Substitutions in a nanobody against a bacterial DUF86 domain-containing protein

The starting design is a 124-residue nanobody that lays its CDR3 loop across a largely helical face of a bacterial DUF86 domain-containing protein. All structures and binding outcomes here are predictions, with no measurements behind them.

Target: MKQSDKTMSYLDDILNALKHTAHFIENMSYETFRHDDKTLFALKHAFGIIGQAAQKMPSSLREQYPNIPWREMARMPDKLAYDHIGISQMVLWQTARVDLPALAPALDTMRIRVKNSMG

Starting design: QVQLQESGGGLVQAGGSLRLSCATSTHLSDLYAMAWFRQAPGKEREFVAVLRLGTGSTDYANSVKNRFTISRDNAKNTVYLQMNSLKPEDTAVYYCAATDELTDPRFRLFYDNWGQGTQVTVSS

Co-folded model of the target and the binder:
């Protein structure tokens, strides 16, 4: 598999995971969310997918897109590995509702540029 | 474990000013950054301002740029948010947050310590 094919796969994994996190909570209130263990688990898994794909993205390519917070994305699984209660549910909610959707435009632009370079 | 305590909130007329304080239980040199977030009724908590304590660099949300200034007093282990030209849409509970690791201000997951908040109400 070409390196450019792997790069597209990582970008698709990130963008699909962003869409999934938005979908998982789109019709929820925070009160419903904080008591929905299935959705909490699904979000943590999606954050894991984002982190793993960011970790595998070549450093030379990450340097071309410094406005994307690659380090933070890559470290999300480590931050979530601690099984702590309380405040983390509100932070998870706000991360999924606000912080992650804000990444989509830059990632979409990157995907277009990488796809065009494959031609 | 860093404790954060906000103060300085209150009721103010539109066009007025307030200064918020966030006192820390540790030296500011032990932290990488301190930030202010706010949450208006019925809205999500949003980023307001960040001060990177090692470099002194700052960033602001577009809605408060040129009106708010984040600053510090190392001797008092305190960070301030000077809020000028206040508008009714600035009404919110304001929270300070701190991290000892490098992070993008958009990623609140990496702010490990939060205060309880202080209410700011701007009347028309």
């Amino acid at each position: 598999m070409k390196q450019s094919d792997k790069t597209m796969s990582y970008l698709d994994d990130i963008l699909n995971a962003l869409k999934h996190t938005a979908h998982f909570i789109e019709n929820m209130s925070y009160e419903t969310f904080r008591h929905d263990d299935k959705t909490l688990f699904a979000l943590k898994h999606a954050f894991g997918i984002i982190g793993q794909a960011a970790q595998k993205m070549p450093s030379s390519l990450r340097e071309q897109y410094p406005n994307i917070p690659w380090r933070e994305m890559a470290r999300m699984p480590d931050k979530l590995a601690y099984d702590h209660i309380g405040i983390s549910q509100m932070v998870l909610w706000q991360t999924a509702r606000v912080d992650l959707p804000a990444l989509a435009p830059a990632l979409d632009t990157m995907r277009i540029r990488v796809k065009n370079s494959m031609g | 474990q860093v404790q954060l305590q906000e103060s300085g909130g209150g009721l103010v007329q539109a066009g007025g000013s307030l200064r918020l304080s966030c006192a820390t239980s540790t030296h500011l040199s032990d932290l990488y950054a301190m930030a202010w977030f706010r949450q208006a009724p019925g809205k999500e908590r949003e980023f307001v301002a960040v001060l990177r304590l090692g470099t002194g660099s700052t960033d602001y949300a577009n809605s408060v740029k040129n009106r708010f200034t984040i600053s510090r007093d190392n001797a008092k282990n305190t960070v301030y948010l000077q809020m000028n030209s206040l508008k009714p849409e600035d009404t919110a509970v304001y929270y300070c947050a701190a991290t000892d690791e490098l992070t993008d201000p958009r990623f609140r997951l990496f702010y490990d310590n939060w205060g309880q908040g202080t209410q700011v109400t701007v009347s028309s």

Numbering is sequential along each chain, not by an antibody scheme. CDR3 covers a mixed charged and nonpolar surface that includes target Glu72, Arg75, Met76, Lys79 and Asp99. Alongside it, framework Glu44 forms a salt bridge with target Arg97. Each mutant is built on the best nanobody so far, called the template.

(1) Arginine 106 to asparagine is paired with arginine 108 to glutamine. Arg106 touches target Asn67 and Pro69, while Arg108 hydrogen-bonds to target Gln94 and forms a salt bridge with Asp99. Grafting both onto the template loosens its predicted grip. No reliable pose emerges, perhaps because the shorter, neutral side chains cannot maintain those links.

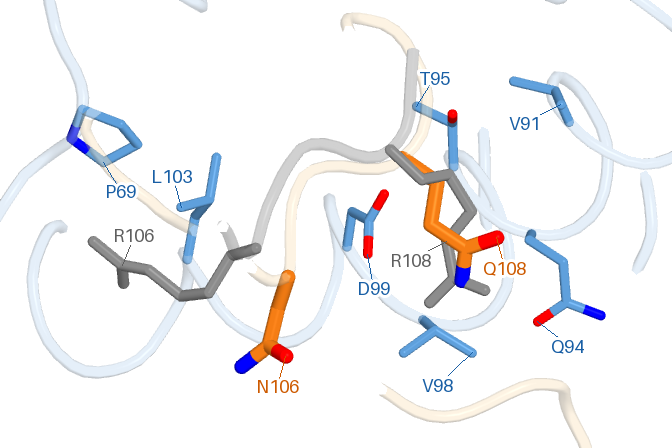
Arginine 106 to asparagine and arginine 108 to glutamine, with old side chains gray, new ones orange, and target residues including Pro69, Gln94 and Asp99 blue. Only one of the repeated predictions is pictured each time, with dashes for its possible hydrogen bonds; only those that persist from model to model count as bonds in the text.

(2) Methionine 34 to valine alters a CDR1 residue with no persistent target contact. With it in place, the target is predicted to be engaged about as well as by the template, which is retained. Val34 also stays off the interface, although binder Leu102 gains packing against target Arg71.

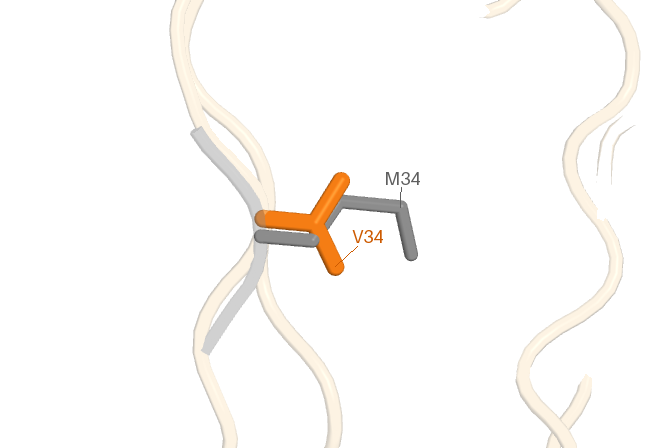
Methionine 34 to valine, with no target residue near enough to draw.

(3) Aspartate 104 to glutamate, leucine 109 to valine and phenylalanine 110 to tyrosine come together. Asp104 touches target Pro69 and Glu72, and the other two cover target Glu72, Arg75, Met76 and Lys79 between them. The computed call is far worse. The binder's placement becomes uncertain, suggesting that even conservative changes in shape can jointly spoil the fit.

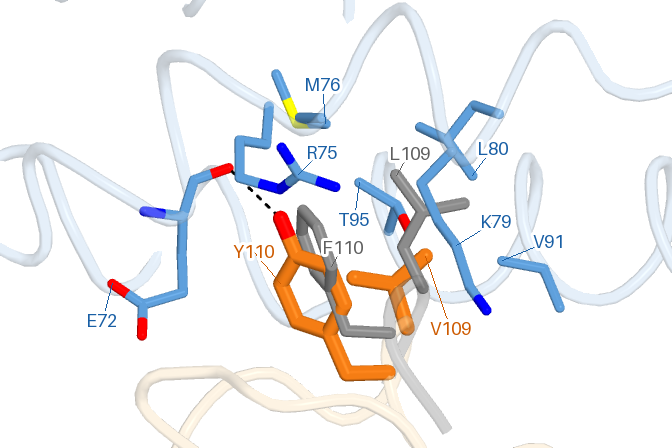
Leucine 109 to valine and phenylalanine 110 to tyrosine, near target Arg75, Met76 and Lys79.

(4) Glutamate 101 to tryptophan joins aspartate 104 to serine and phenylalanine 107 to aspartate. Glu101 pairs with target Arg75 and Lys79, Asp104 meets target Glu72, and Phe107 lies in a target patch including Met73, Met76 and Leu100. Grafting these on greatly loosens the modelled grip, leaving no dependable pose. Lost salt bridges and a charge facing nonpolar residues are both plausible causes.

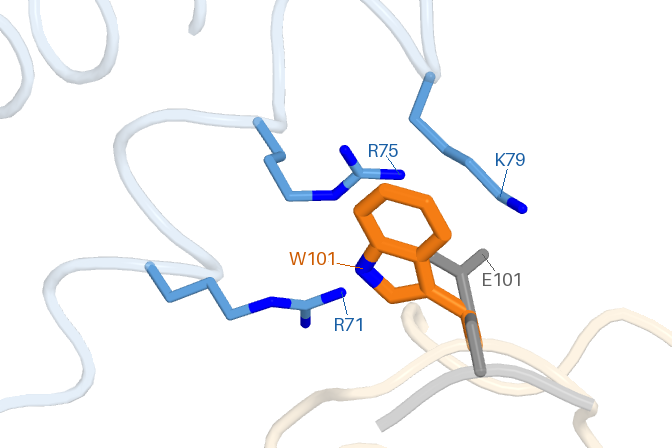
Glutamate 101 to tryptophan, overlaid on the template's pose near target Arg71, Arg75 and Lys79.

(5) Aspartate 104 to asparagine, phenylalanine 107 to tyrosine and leucine 109 to glutamate alter residues that touch target Pro69, Glu72 and Met76, among others. With these in place, predicted engagement is far worse, and the pose is unresolved. Burying new polar groups near target Met76 may be costly.

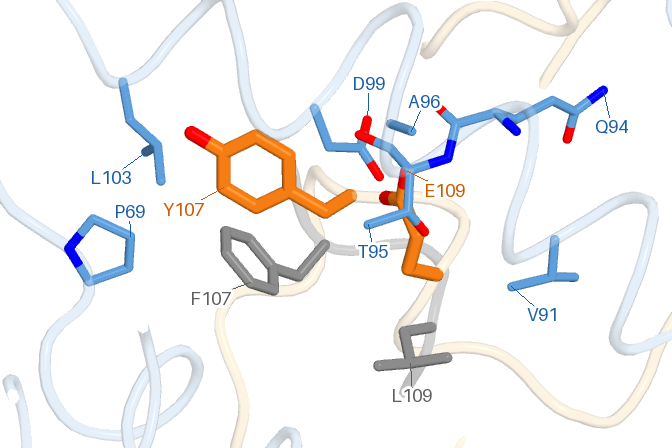
Phenylalanine 107 to tyrosine and leucine 109 to glutamate, overlaid on the template's pose near target Pro69, Thr95 and Asp99.

(6) Aspartate 104 to glycine accompanies phenylalanine 107 to leucine and arginine 108 to isoleucine. Asp104 and Phe107 both touch target Pro69 and Glu72, and Arg108 pairs with target Asp99. The computed call is better, and this mutant becomes the template. Gly104 makes no lasting contact, and Leu107 rests against target Glu72 and Asp99. Ile108 covers target Val91, Gln94 and Thr95 while keeping the backbone hydrogen bond to Asp99. New nonpolar packing, or removal of an acid beside target Glu72, may outweigh the lost salt bridges, but the contributions cannot be separated.

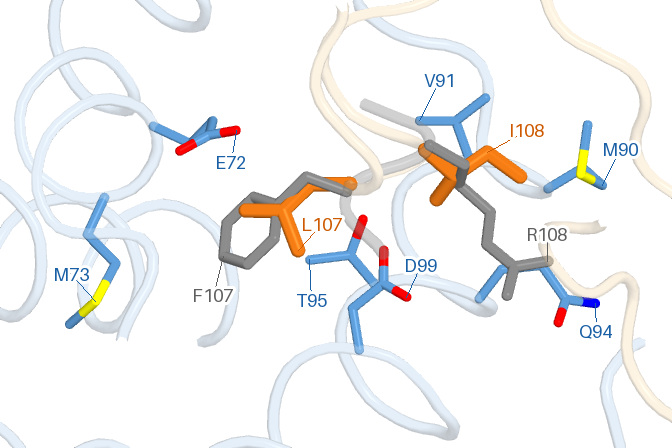
Phenylalanine 107 to leucine and arginine 108 to isoleucine, near target Glu72, Val91, Gln94 and Asp99.

(7) Methionine 34 to valine returns with threonine 103 to histidine. Met34 lies off the interface, and Thr103 touches target Arg71. Grafting both on improves the predicted grip, and both are carried forward. His103 reaches target Glu72 as well as Arg71. It is the likelier contributor, since Val34 alone makes little difference in the starting design.

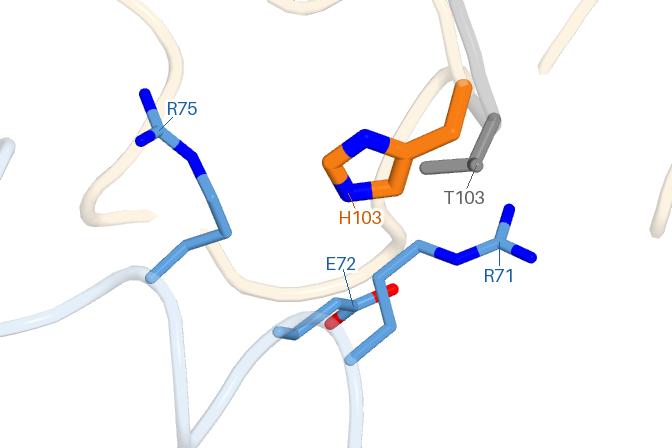
Threonine 103 to histidine, near target Arg71, Glu72 and Arg75.

(8) Leucine 107 to proline, leucine 109 to isoleucine and phenylalanine 110 to tyrosine are combined. The Leu107 backbone hydrogen-bonds to target Glu72, and the other two touch target Met76. With these in place, modelled engagement is far worse, with no credible pose. Proline may distort the backbone, or the reshaped side chains may fit poorly.

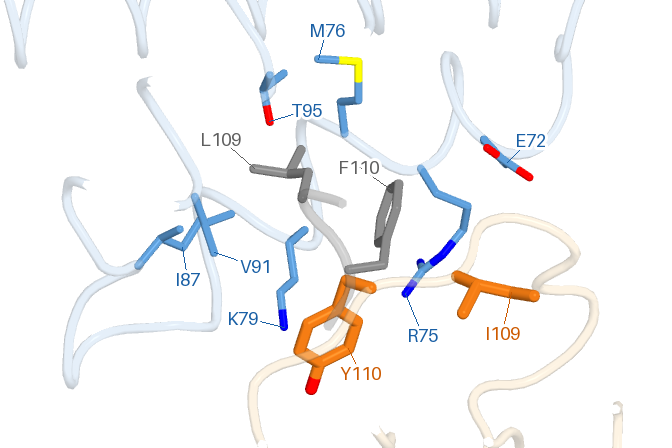
Leucine 109 to isoleucine and phenylalanine 110 to tyrosine, overlaid on the template's pose near target Met76, Lys79 and Ile87.

(9) Histidine 103 to aspartate joins proline 105 to tyrosine and isoleucine 108 to proline. His103 and Pro105 touch target Glu72, and the Ile108 backbone bonds to target Asp99. The computed call is far worse, and the binder cannot be placed reliably. Asp103 may repel target Glu72, and Pro108 has no amide hydrogen to donate.

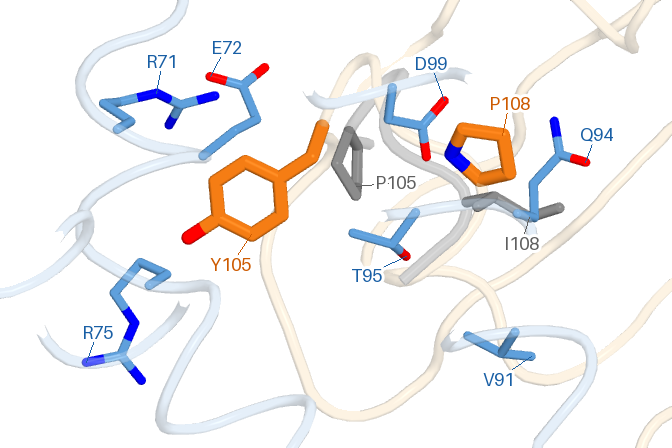
Proline 105 to tyrosine and isoleucine 108 to proline, near target Glu72, Gln94 and Asp99.

(10) Histidine 103 to threonine is paired with leucine 109 to glutamate. His103 lies against target Arg71 and Glu72, and Leu109 against target Met76 and Ile87. Grafting these on sharply loosens the predicted grip and leaves the pose uncertain. Because earlier templates dock with Thr103, the charge at a nonpolar contact is the stronger suspect.

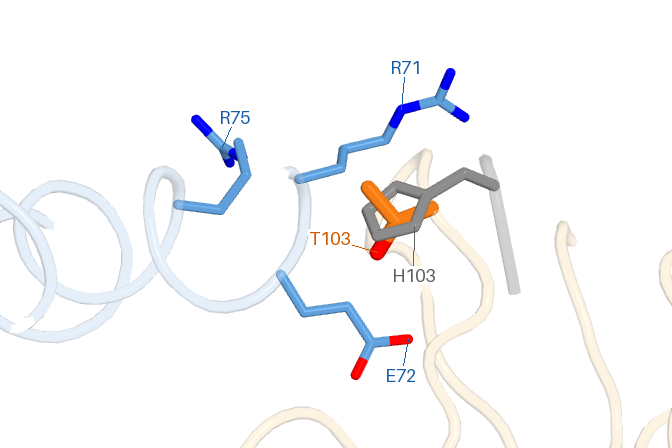
Histidine 103 to threonine, overlaid on the template's pose near target Arg71, Glu72 and Arg75.

(11) Leucine 107 to tyrosine and isoleucine 108 to proline replace two residues that contact target Asp99. With both in place, predicted engagement is far worse, and no trustworthy pose results. The ring may crowd the site, while proline probably disrupts the backbone bond to target Asp99.

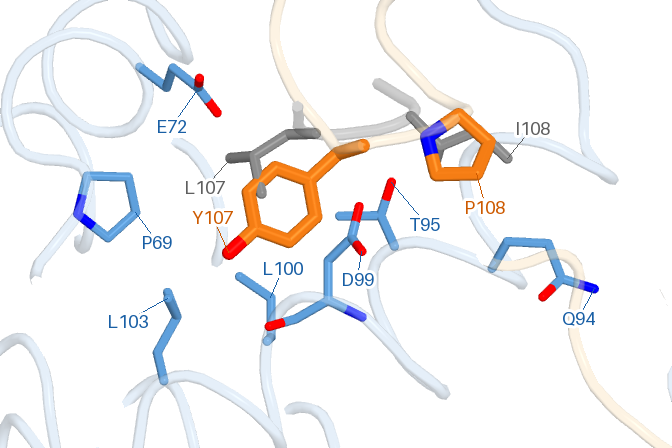
Leucine 107 to tyrosine and isoleucine 108 to proline, overlaid on the template's pose near target Glu72, Gln94 and Asp99.

(12) Leucine 102 to proline changes a residue with no stable target contact in the template. The computed call is better, and the substitution is kept. Pro102 makes no stable contact either, but His103 gains a hydrogen bond to target Glu72, and Ile108 gains packing against target Val98 and Asp99. Binder Glu44 loses its contacts with target Trp93 and Gln94. Proline may help indirectly, by stiffening the loop in a favorable shape.

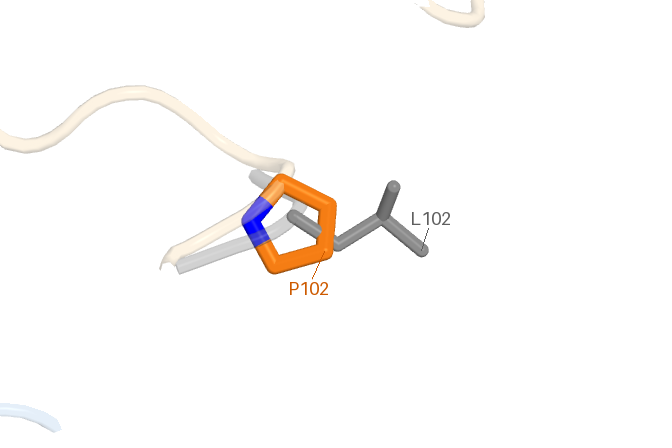
Leucine 102 to proline, with the earlier binder overlaid on the mutant's pose and no target residue near enough to draw.

(13) Isoleucine 108 to serine shortens a side chain lying against target Gln94, Val98 and Asp99. Grafting it on greatly loosens the predicted grip. Ser108 keeps the backbone bond to target Asp99 and adds a side-chain hydrogen bond, but the packing disappears. Binder Leu109 also shifts its backbone bond from target Asp99 to Thr95. The added polar contact apparently cannot replace nonpolar bulk.

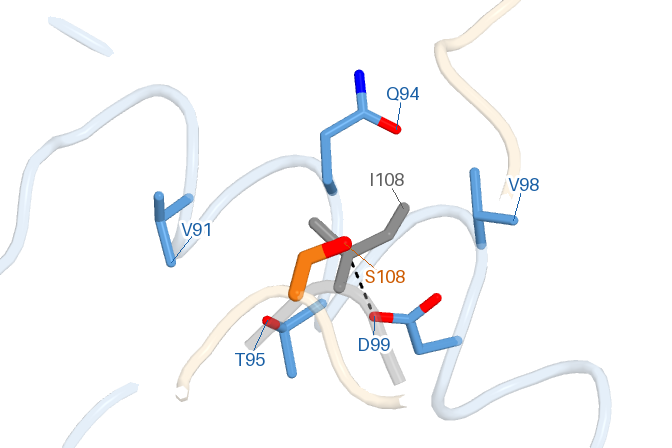
Isoleucine 108 to serine, near target Gln94, Val98 and Asp99.

(14) Isoleucine 108 to histidine alters the same contact with target Gln94, Val98 and Asp99. With it in place, modelled engagement is worse than the template's. His108 touches all three and adds a hydrogen bond to target Asp99, yet binder His103 and Leu109 lose their bonds to target Glu72 and Asp99, respectively. The polar ring may preserve more packing than serine while still nudging the loop out of position.

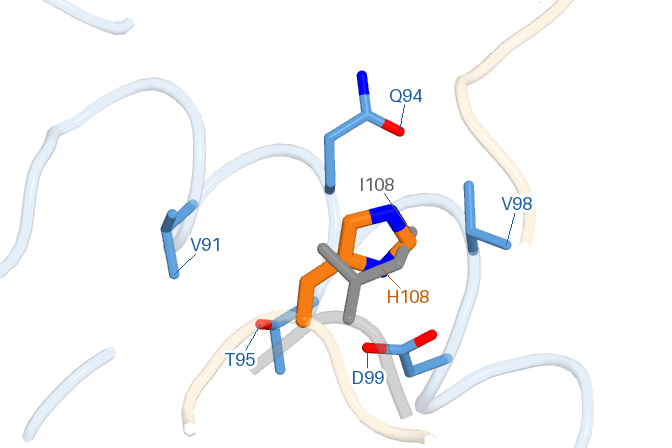
Isoleucine 108 to histidine, near target Gln94, Val98 and Asp99.

(15) Glutamate 101 to tyrosine accompanies leucine 109 to phenylalanine. Glu101 pairs with target Arg75, and Leu109 sits against target Met76, Lys79 and Thr95. The computed call is far worse, with no settled pose. The lost salt bridge, crowding by the larger ring, or both could be responsible.

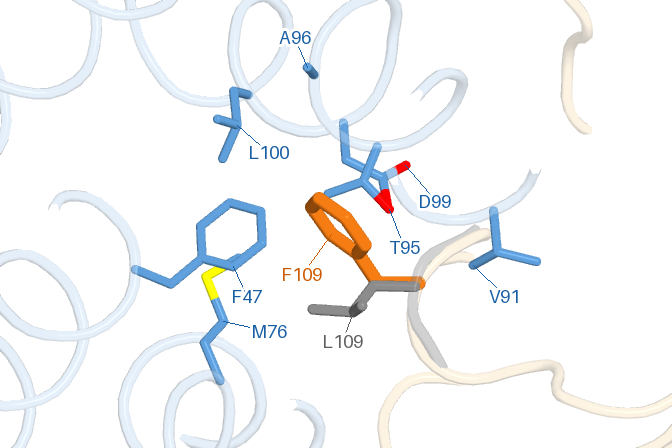
Leucine 109 to phenylalanine, overlaid on the template's pose near target Met76, Thr95 and Asp99.

(16) Leucine 107 to phenylalanine, isoleucine 108 to proline and leucine 109 to glycine rewrite the stretch contacting target Asp99. Grafting them on severely loosens the predicted grip, and placement is unreliable. The starting design accommodates Phe107, so lost packing and backbone bonding at the other two positions seem likelier causes.

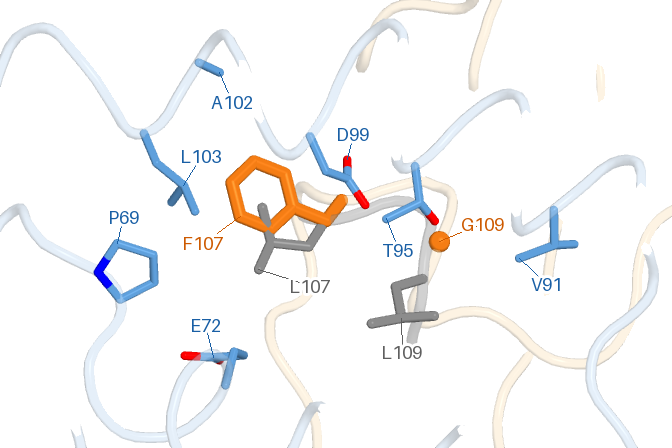
Leucine 107 to phenylalanine and leucine 109 to glycine, overlaid on the template's pose near target Glu72, Thr95 and Asp99.

The best design is mutant 12, which carries Val34, Pro102, His103, Gly104, Leu107 and Ile108. It is predicted to bind far better than the starting design, although its interface is modelled with only moderate confidence.

Final design: QVQLQESGGGLVQAGGSLRLSCATSTHLSDLYAVAWFRQAPGKEREFVAVLRLGTGSTDYANSVKNRFTISRDNAKNTVYLQMNSLKPEDTAVYYCAATDEPHGPRLILFYDNWGQGTQVTVSS

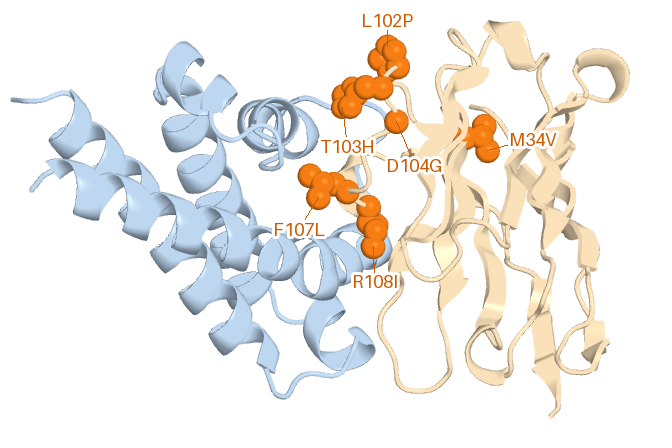
The final complex, with the target pale blue, the binder pale orange, and side chains that differ from the start as orange spheres.

The predictions favor a nonpolar run at binder positions 107 to 110, with backbone hydrogen bonds from 108 and 109 to target Asp99. The clearest preference is at 108, where isoleucine outperforms histidine and especially serine. Leu109 and Phe110 cover target Met76 and Lys79, and every mutant altering them fares far worse, though always with several substitutions at once. Around this core, the favored design has Pro102 in the loop, His103 against target Glu72, and acidic Glu44, Glu101 and Asp112 facing target Arg97, Arg75 and Lys79, respectively. The predictions argue against trading packing for a hydrogen bond at 108. Less certainly, they also disfavor proline at 107 or 108, an acid at 109, and an aromatic residue at 101.